Binder edits against an Aeromonas Arc family DNA-binding protein

The target is an Arc family DNA-binding protein from Aeromonas, possibly a single domain of it.

Target sequence: MSQQLKPYPLRMPDEMREKLQGFAAIYGRSLNAEIVNRLELSLMNQSQLPTLIDANRAKELATAARQQLPMLIMDKVITEINRSISHGHNGAYVDLNEFELEFLSEEHFEKILEPVTKKLADAGYTVEDLNVGSMSIDF

Starting minibinder sequence: MSEAEKRALYKEGMKLATPTIKEAYDKGLHPEAKPIMKRMMDALRRGDVEGFRRAYRELQELVARN

Predicted starting complex, target first:
Amino acid sequence: MSQQLKPYPLRMPDEMREKLQGFAAIYGRSLNAEIVNRLELSLMNQSQLPTLIDANRAKELATAARQQLPMLIMDKVITEINRSISHGHNGAYVDLNEFELEFLSEEHFEKILEPVTKKLADAGYTVEDLNVGSMSIDF
Amino acid sequence: MSEAEKRALYKEGMKLATPTIKEAYDKGLHPEAKPIMKRMMDALRRGDVEGFRRAYRELQELVARN
Repeated sequence: MSQQLKPYPLRMPDEMREKLQGFAAIYGRSLNAEIVNRLELSLMNQSQLPTLIDANRAKELATAARQQLPMLIMDKVITEINRSISHGHNGAYVDLNEFELEFLSEEHFEKILEPVTKKLADAGYTVEDLNVGSMSIDF
Repeated sequence: MSEAEKRALYKEGMKLATPTIKEAYDKGLHPEAKPIMKRMMDALRRGDVEGFRRAYRELQELVARN
């Protein structure tokens, strides 16, 4: 089997490698595929001259992008909670519209939000899921 | 109203109300805003446009006087 790409030696912190290995295992792909998917998505967001990729690759990258959404949403939720705390408030309202969740299937939306709401509930927050565009959090 | 129409109504109504809800939270008004929001959301879920409009106006008035 011929290889299309030469290996490139890459050093990374052990914590980063372990996290990526964990995600790769959960999503059923190699560590190399996990890294390449994340780098390709990052470069696509910065390109001024877009290229047309193969449709099967587009499906793979879209899946990988959706799999990153729970972490991105959780980061925003934590930021909004901390801002609320700093103002002495006991509630936060998180605008989710930047993630364009309304264009996802109901199944994908539920899978993306489940780990976020579970983590918040486990930490003692009351979460009301108002819609694909927002979340209210009481504490 | 069909279930599809109720889902569309809910999405549009909450999208309309989101800036006001966020302003209520940013002003620390969520304790007073929560019962209004519940009535607003419940109205949207049952397809009650007039109930939504009344609750949304009430929320706007809460925010405006604070």

All structures and binding changes described here are computational predictions, not observations.

The first step makes three binder edits: M14D, I21W and D26W. M14 grazes target Y93 and N131, I21 rests against Y93, and D26 forms a salt bridge with target R83. Judged against the reference (the best design so far, here the start), the variant's predicted hold is looser. It has no reliable pose, and the loss cannot be assigned to one edit.

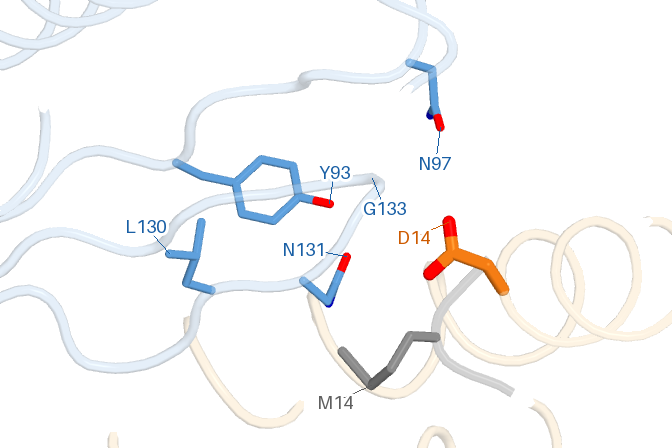
M14D near target Y93, L130 and N131, with the old side chain gray, the new one orange and target residues blue. These views use one predicted model apiece and draw its polar contacts as dashes; the text counts only contacts that most of the models share.

Next is K22Q, in the binder's first helix. K22 pairs with target E80 but also lies near the like charge of R83. In predicted binding, the edit is neither a gain nor a loss. Q22 only brushes R83 and Y93, so losing an attraction and a repulsion together may even out. The reference stays.

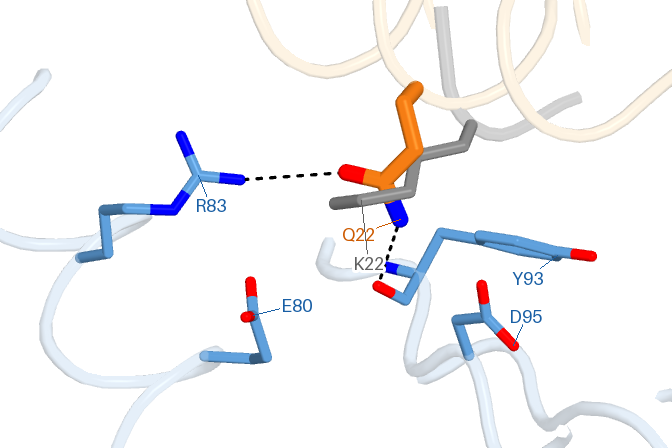
K22Q with target E80, R83, Y93 and D95.

T18A shortens a first-helix residue that lightly touches target Y93 and D95. The modelled interface is likely better than the reference's, and the edit is kept. A18 just reaches Y93. Binder R7 gains a salt bridge to target E106, Y10 a hydrogen bond to D129, and K11 a backbone hydrogen bond to N131, while K22 and D26 lose their salt bridges. A smaller side chain may let the helix settle differently.

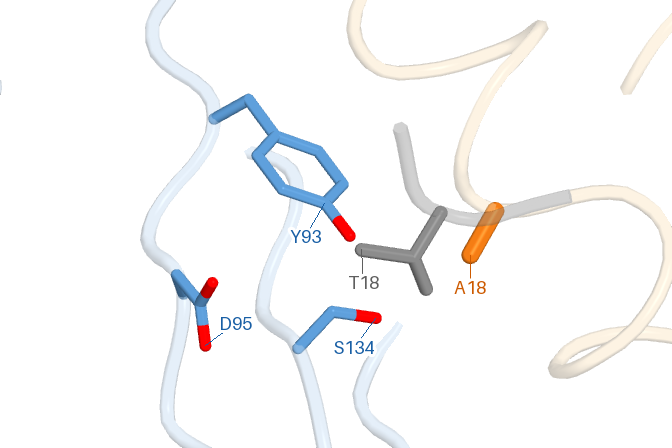
T18A with target Y93, D95 and S134.

Y10F removes the hydroxyl from a binder tyrosine that now hydrogen-bonds to target D129. Carrying it, the binder is predicted to be weaker than the reference. No dependable pose emerges, which suggests that this arrangement relies on the bond to D129. Y10 stays.

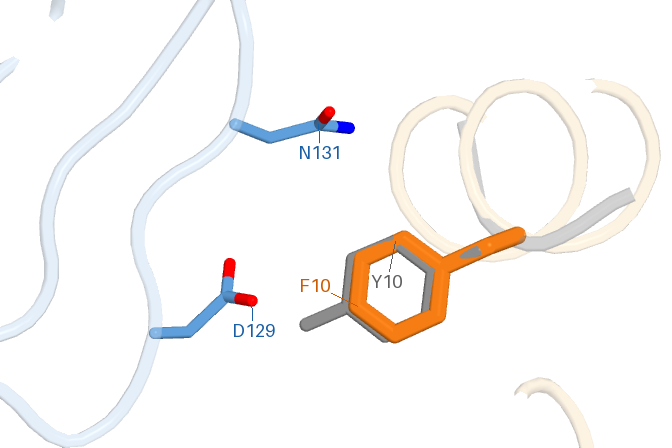
Y10F laid onto the earlier design's pose, with target D129 and N131.

The next step combines A8E, K22Q and M37R. Binder A8 has no steady target contact, K22 now leans on target Y93, and M37, in the second helix, grazes S136. After these edits the binder is expected to bind tighter, and all three are carried forward. E8 makes no lasting contact, Q22 still leans on Y93, and R37 hydrogen-bonds to target S134 and the D129 backbone. The pose shifts: binder Y10, K11 and K15 settle against target N131, E102 and N97, respectively, and the three contacts gained with T18A disappear. The arginine's bonds are a plausible cause, though this step does not isolate them.

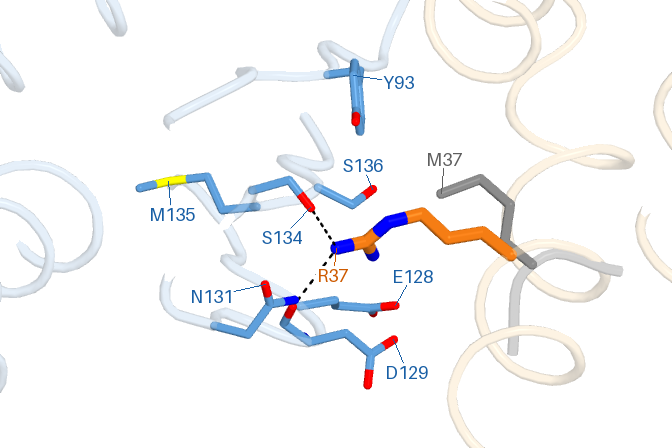
M37R, with the old binder laid onto the new pose, near target D129, S134 and S136.

R37N replaces the arginine bonded to target S134 and the D129 backbone. Against the reference, the modelled hold is far looser, with no reliable pose. Asparagine can donate hydrogen bonds, but is probably too short to reach these partners. R37 stays.

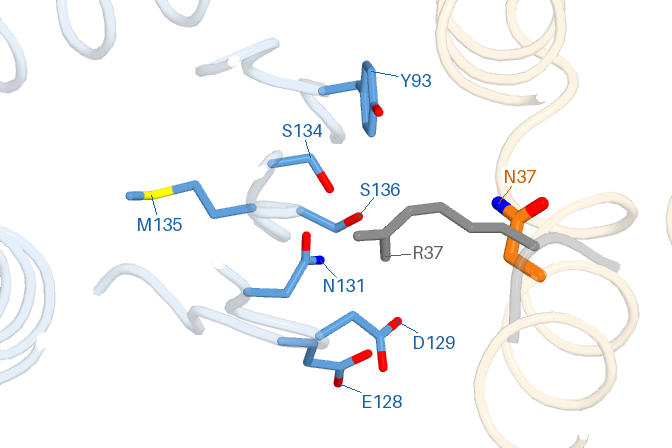
R37N with target D129, S134 and M135.

K15A, H30Y and M41R come together. Binder K15 lies against target N97 and pairs with E102, H30 nestles against N90 and G91 and hydrogen-bonds to their backbone, and M41 rests on D129 and N131. In predicted binding, this is a large step backward. The pose is uncertain, and with three contact sites altered, no single cause stands out.

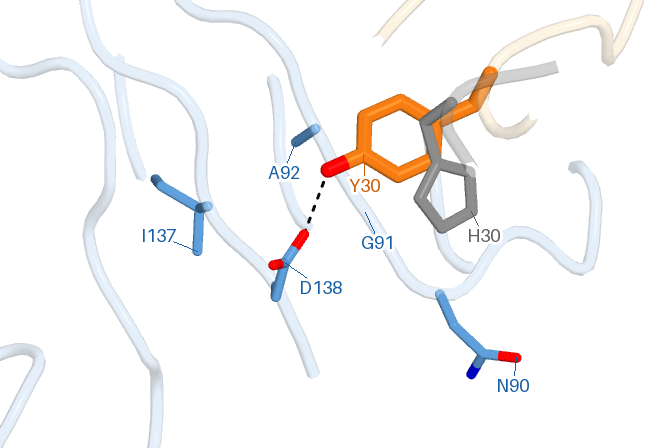
H30Y with target N90, G91 and A92.

A18K puts a long, charged side chain where the binder's alanine just meets target Y93 and D95. The computed interface is likely far worse than the reference's, and no clear pose is found. Lysine might in principle pair with D95, but there is probably too little room.

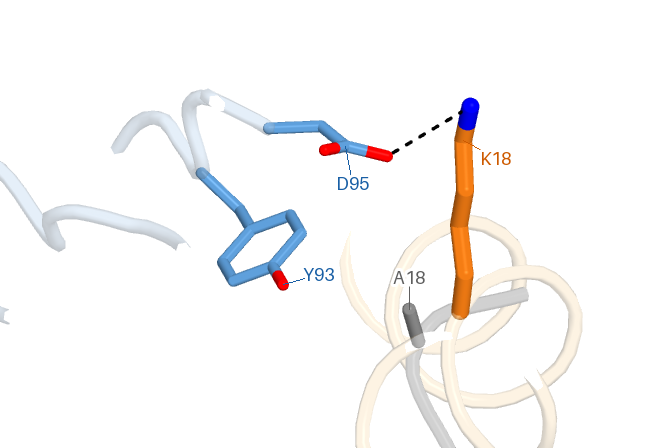
A18K with target Y93 and D95.

D26L changes the binder aspartate that, in the current reference, again forms a salt bridge with target R83. With leucine, the binder is probably much weaker, and the model cannot place it reliably. A hydrocarbon side chain offers arginine no countercharge, which may explain the drop.

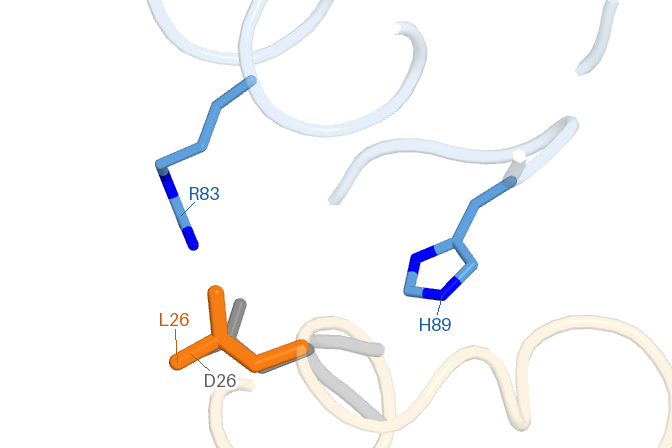
D26L laid onto the earlier design's pose, with target R83 and H89.

D26H puts a polar ring in place of the same partner of target R83. After this edit, the binder is predicted to bind far more loosely, again without a settled pose. Polarity alone seems insufficient: this arrangement appears to need the negative charge. D26 stays.

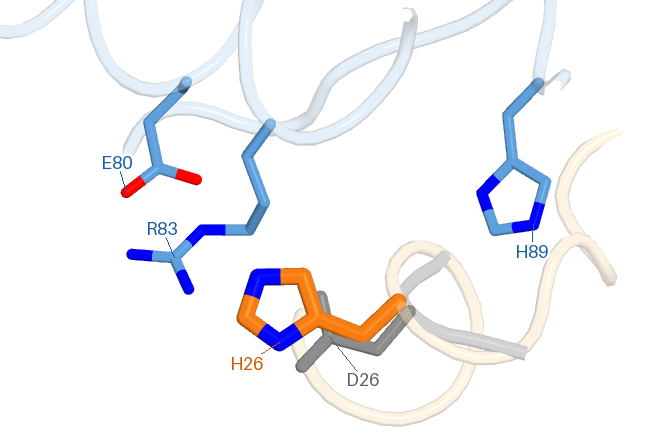
D26H with target E80, R83 and H89.

Y10F is now made in the shifted pose, where binder Y10 lies against target N131 and hydrogen-bonds to it. The variant's predicted hold is far firmer, and it becomes the reference. F10 keeps the contact with N131 without the hydrogen bond. Perhaps the hydroxyl paid for its loss of water when bonded to D129, but does not here. The contacts alone do not explain so large a gain.

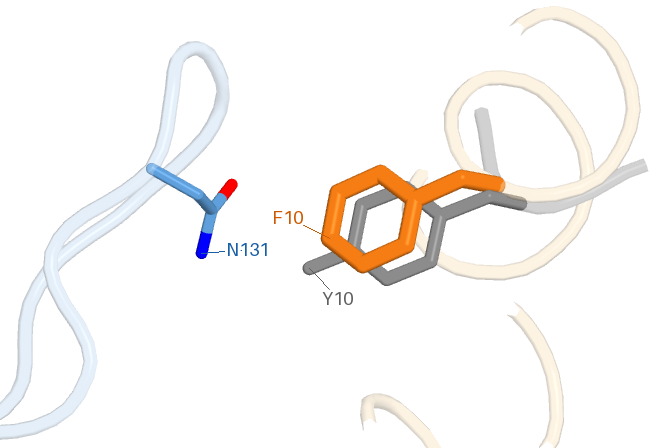
Y10F with target N131.

K11I alters a first-helix lysine that rests against target E102 without forming a salt bridge. In modelled binding, it is an improvement, and it is carried forward. I11 keeps that contact, and binder R7 gains a hydrogen bond to the E102 backbone. The position seems to supply packing rather than charge, which suits the less flexible isoleucine.

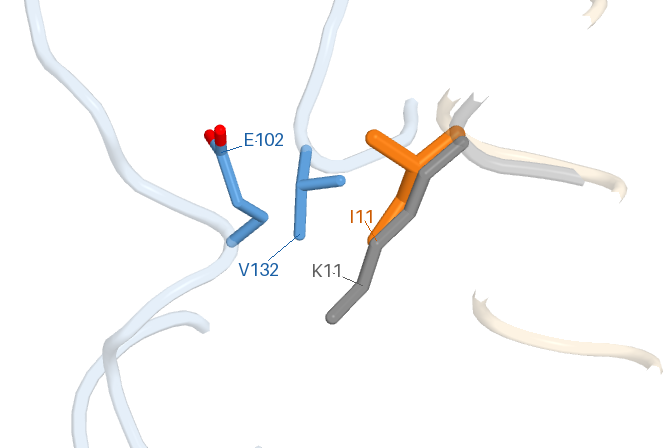
K11I with target E102 and V132.

The next step makes Y25W, K27Y and R37M. Binder Y25 covers target G91, A92 and Y93 and hydrogen-bonds to S136 and, through backbone, to H89. K27 grazes H89, while R37 bonds to D129 and S134 and lies against M135. The predicted interface is likely worse, so the reference stays. W25 loses G91 and the S136 bond, Y27 still only grazes H89, and M37 rests on D129 without hydrogen bonds. The lost bonds at either 25 or 37 could be responsible.

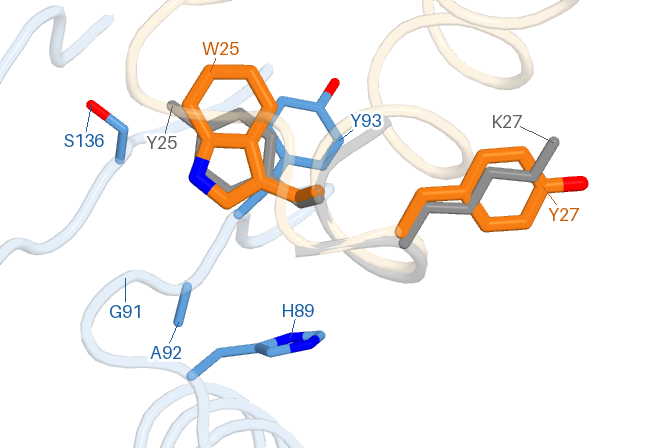
Y25W and K27Y with target H89, G91, A92, Y93 and S136.

R37V, M41R and A64R follow. Binder R37 contacts target D129, S134 and M135, M41 rests on D129 and N131, and A64, in the third helix, has no steady contact. Carrying these edits, the binder is expected to be much weaker. Neither V37 nor R64 engages the target. R41 forms a salt bridge with D129, but binder K38 loses its own, and K34 loses its packing against target E128 and D138. The new charge pair may merely displace an existing one.

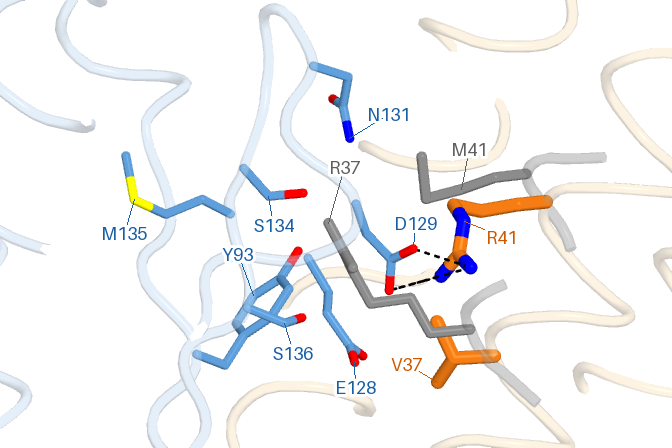
R37V and M41R with target D129, N131 and S134.

R7H, Q22F and H30L are made together. Binder R7 bonds to the target's E102 backbone, Q22 leans on Y93, and H30 bonds to the backbone of N90 and G91. After these edits, modelled binding is far looser and the pose is unresolved. Leucine's side chain cannot hydrogen-bond as histidine's does, but the other two edits may also contribute.

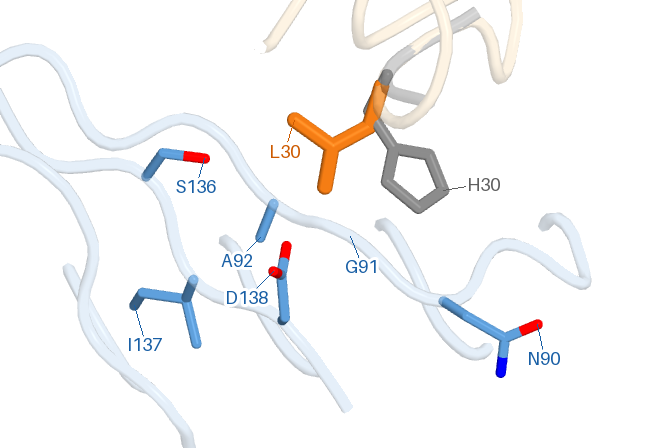
H30L laid onto the earlier design's pose, with target N90, G91 and A92.

The next step combines A18S, H30E and K38P. Binder A18 brushes target Y93, D95 and N97, H30 holds N90 and G91, and K38 forms a salt bridge with D129. Judged against the reference, the predicted hold is looser. S18 gains hydrogen bonds to Y93 and D95, and E30 keeps the backbone bonds but no longer packs against N90. P38 hardly reaches D129, and binder R37 trades its backbone bond there for other polar contacts. The lost lysine and a proline within a helix may outweigh the new bonds, though neither is isolated.

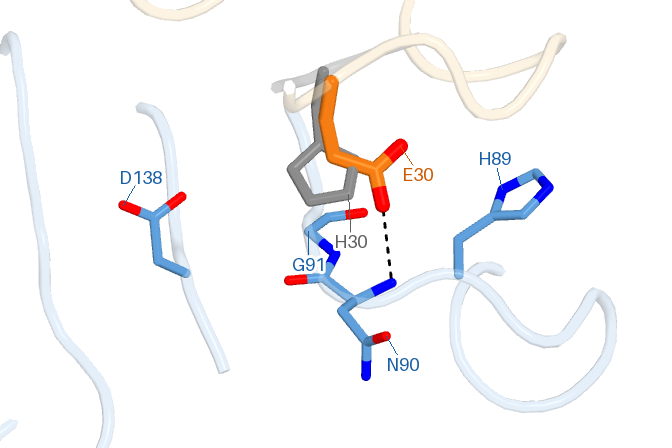
H30E with target H89, N90, G91 and D138.

R7K, K15A and M41Q change three binder residues: R7 bonds to the target's E102 backbone, K15 contacts N97 and E102, and M41 rests on D129 and N131. In predicted binding, the set is a large step backward, with no trustworthy pose. Disturbing two partners of E102 at once may be costly, but M41Q cannot be ruled out.

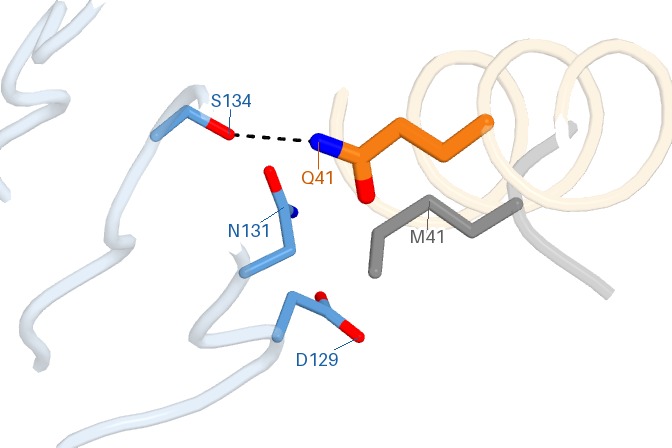
M41Q with target D129, N131 and S134.

R37V alone removes the arginine that contacts target D129, S134 and M135. The computed interface is likely worse than the reference's. V37 makes no steady contact, binder K34 loses its packing against target E128 and D138, and M41 leaves N131. As with asparagine and methionine here, the side chain probably cannot reproduce arginine's long-reaching hydrogen bonds.

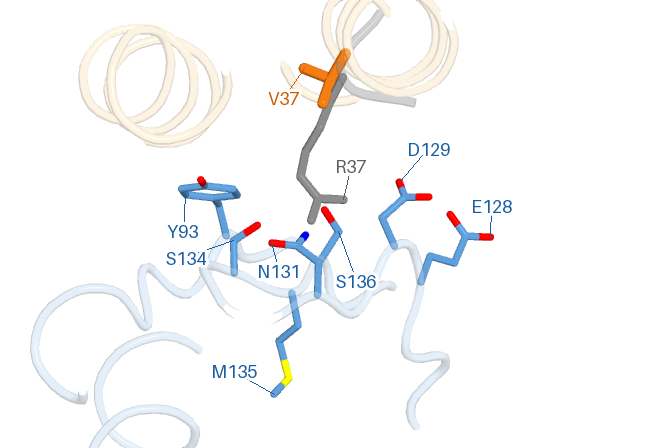
R37V with target D129, S134 and M135.

K15T shortens the binder lysine that lies against target N97 and pairs with E102. Carrying it, the binder is predicted to be much weaker. T15 has no lasting target contact, and binder R37 swaps its bond to the D129 backbone for a salt bridge. Length and positive charge both seem useful at 15, consistent with the two poor variants containing K15A.

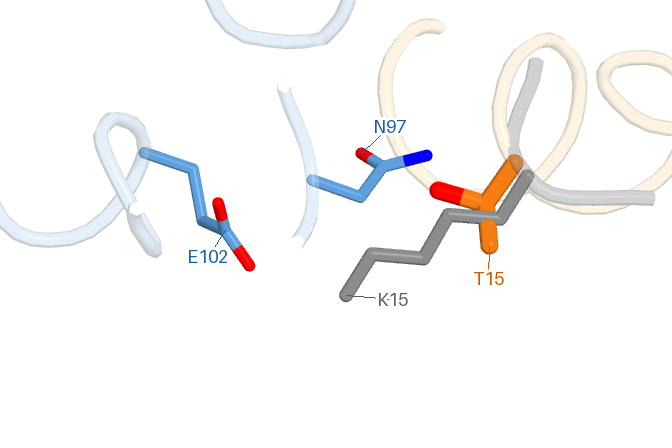
K15T with target N97 and E102.

The best design overall is the reference reached with K11I, carrying A8E, Y10F, K11I, T18A, K22Q and M37R. Its interface is modelled with confidence, and its predicted binding is far better than the start's.

Final sequence: MSEAEKRELFIEGMKLAAPTIQEAYDKGLHPEAKPIRKRMMDALRRGDVEGFRRAYRELQELVARN

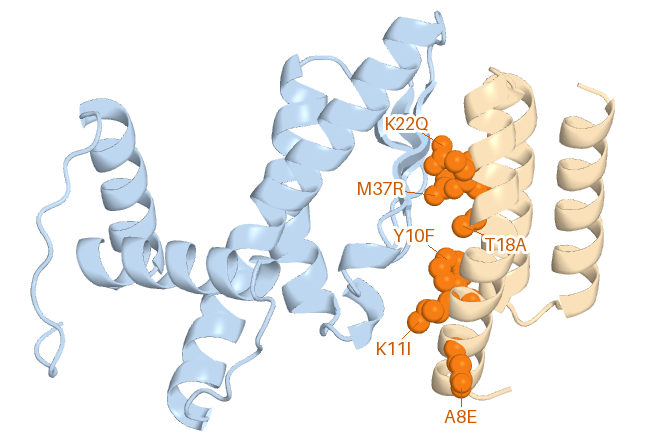
The final complex, with the target pale blue, the binder pale orange and side chains that differ from the start as orange spheres.

The predictions favor a binder whose first two helices carry the interface. Single edits support a long cation at 15 for target E102, an acid at 26 for R83, and arginine at 37 for S134 and the D129 backbone. They also favor a small residue at 18 beside Y93 and, in the final pose, hydrophobic side chains at 10 and 11 against N131 and E102.

Other binder positions are supported by modelled contacts but have no isolated benefit. I21, Q22 and Y25 cover target Y93, H30 bonds to the backbone of N90 and G91, and R7 to that of E102. K34 and K38 pair with target D138 and D129, and M41 packs against D129 and N131.

The predictions argue against lysine at 18, neutral replacements at 26, and shorter, uncharged residues at 15 or 37. They also caution against counting on extra polar contacts, or assuming that an edit's effect survives a change of pose, as Y10F shows.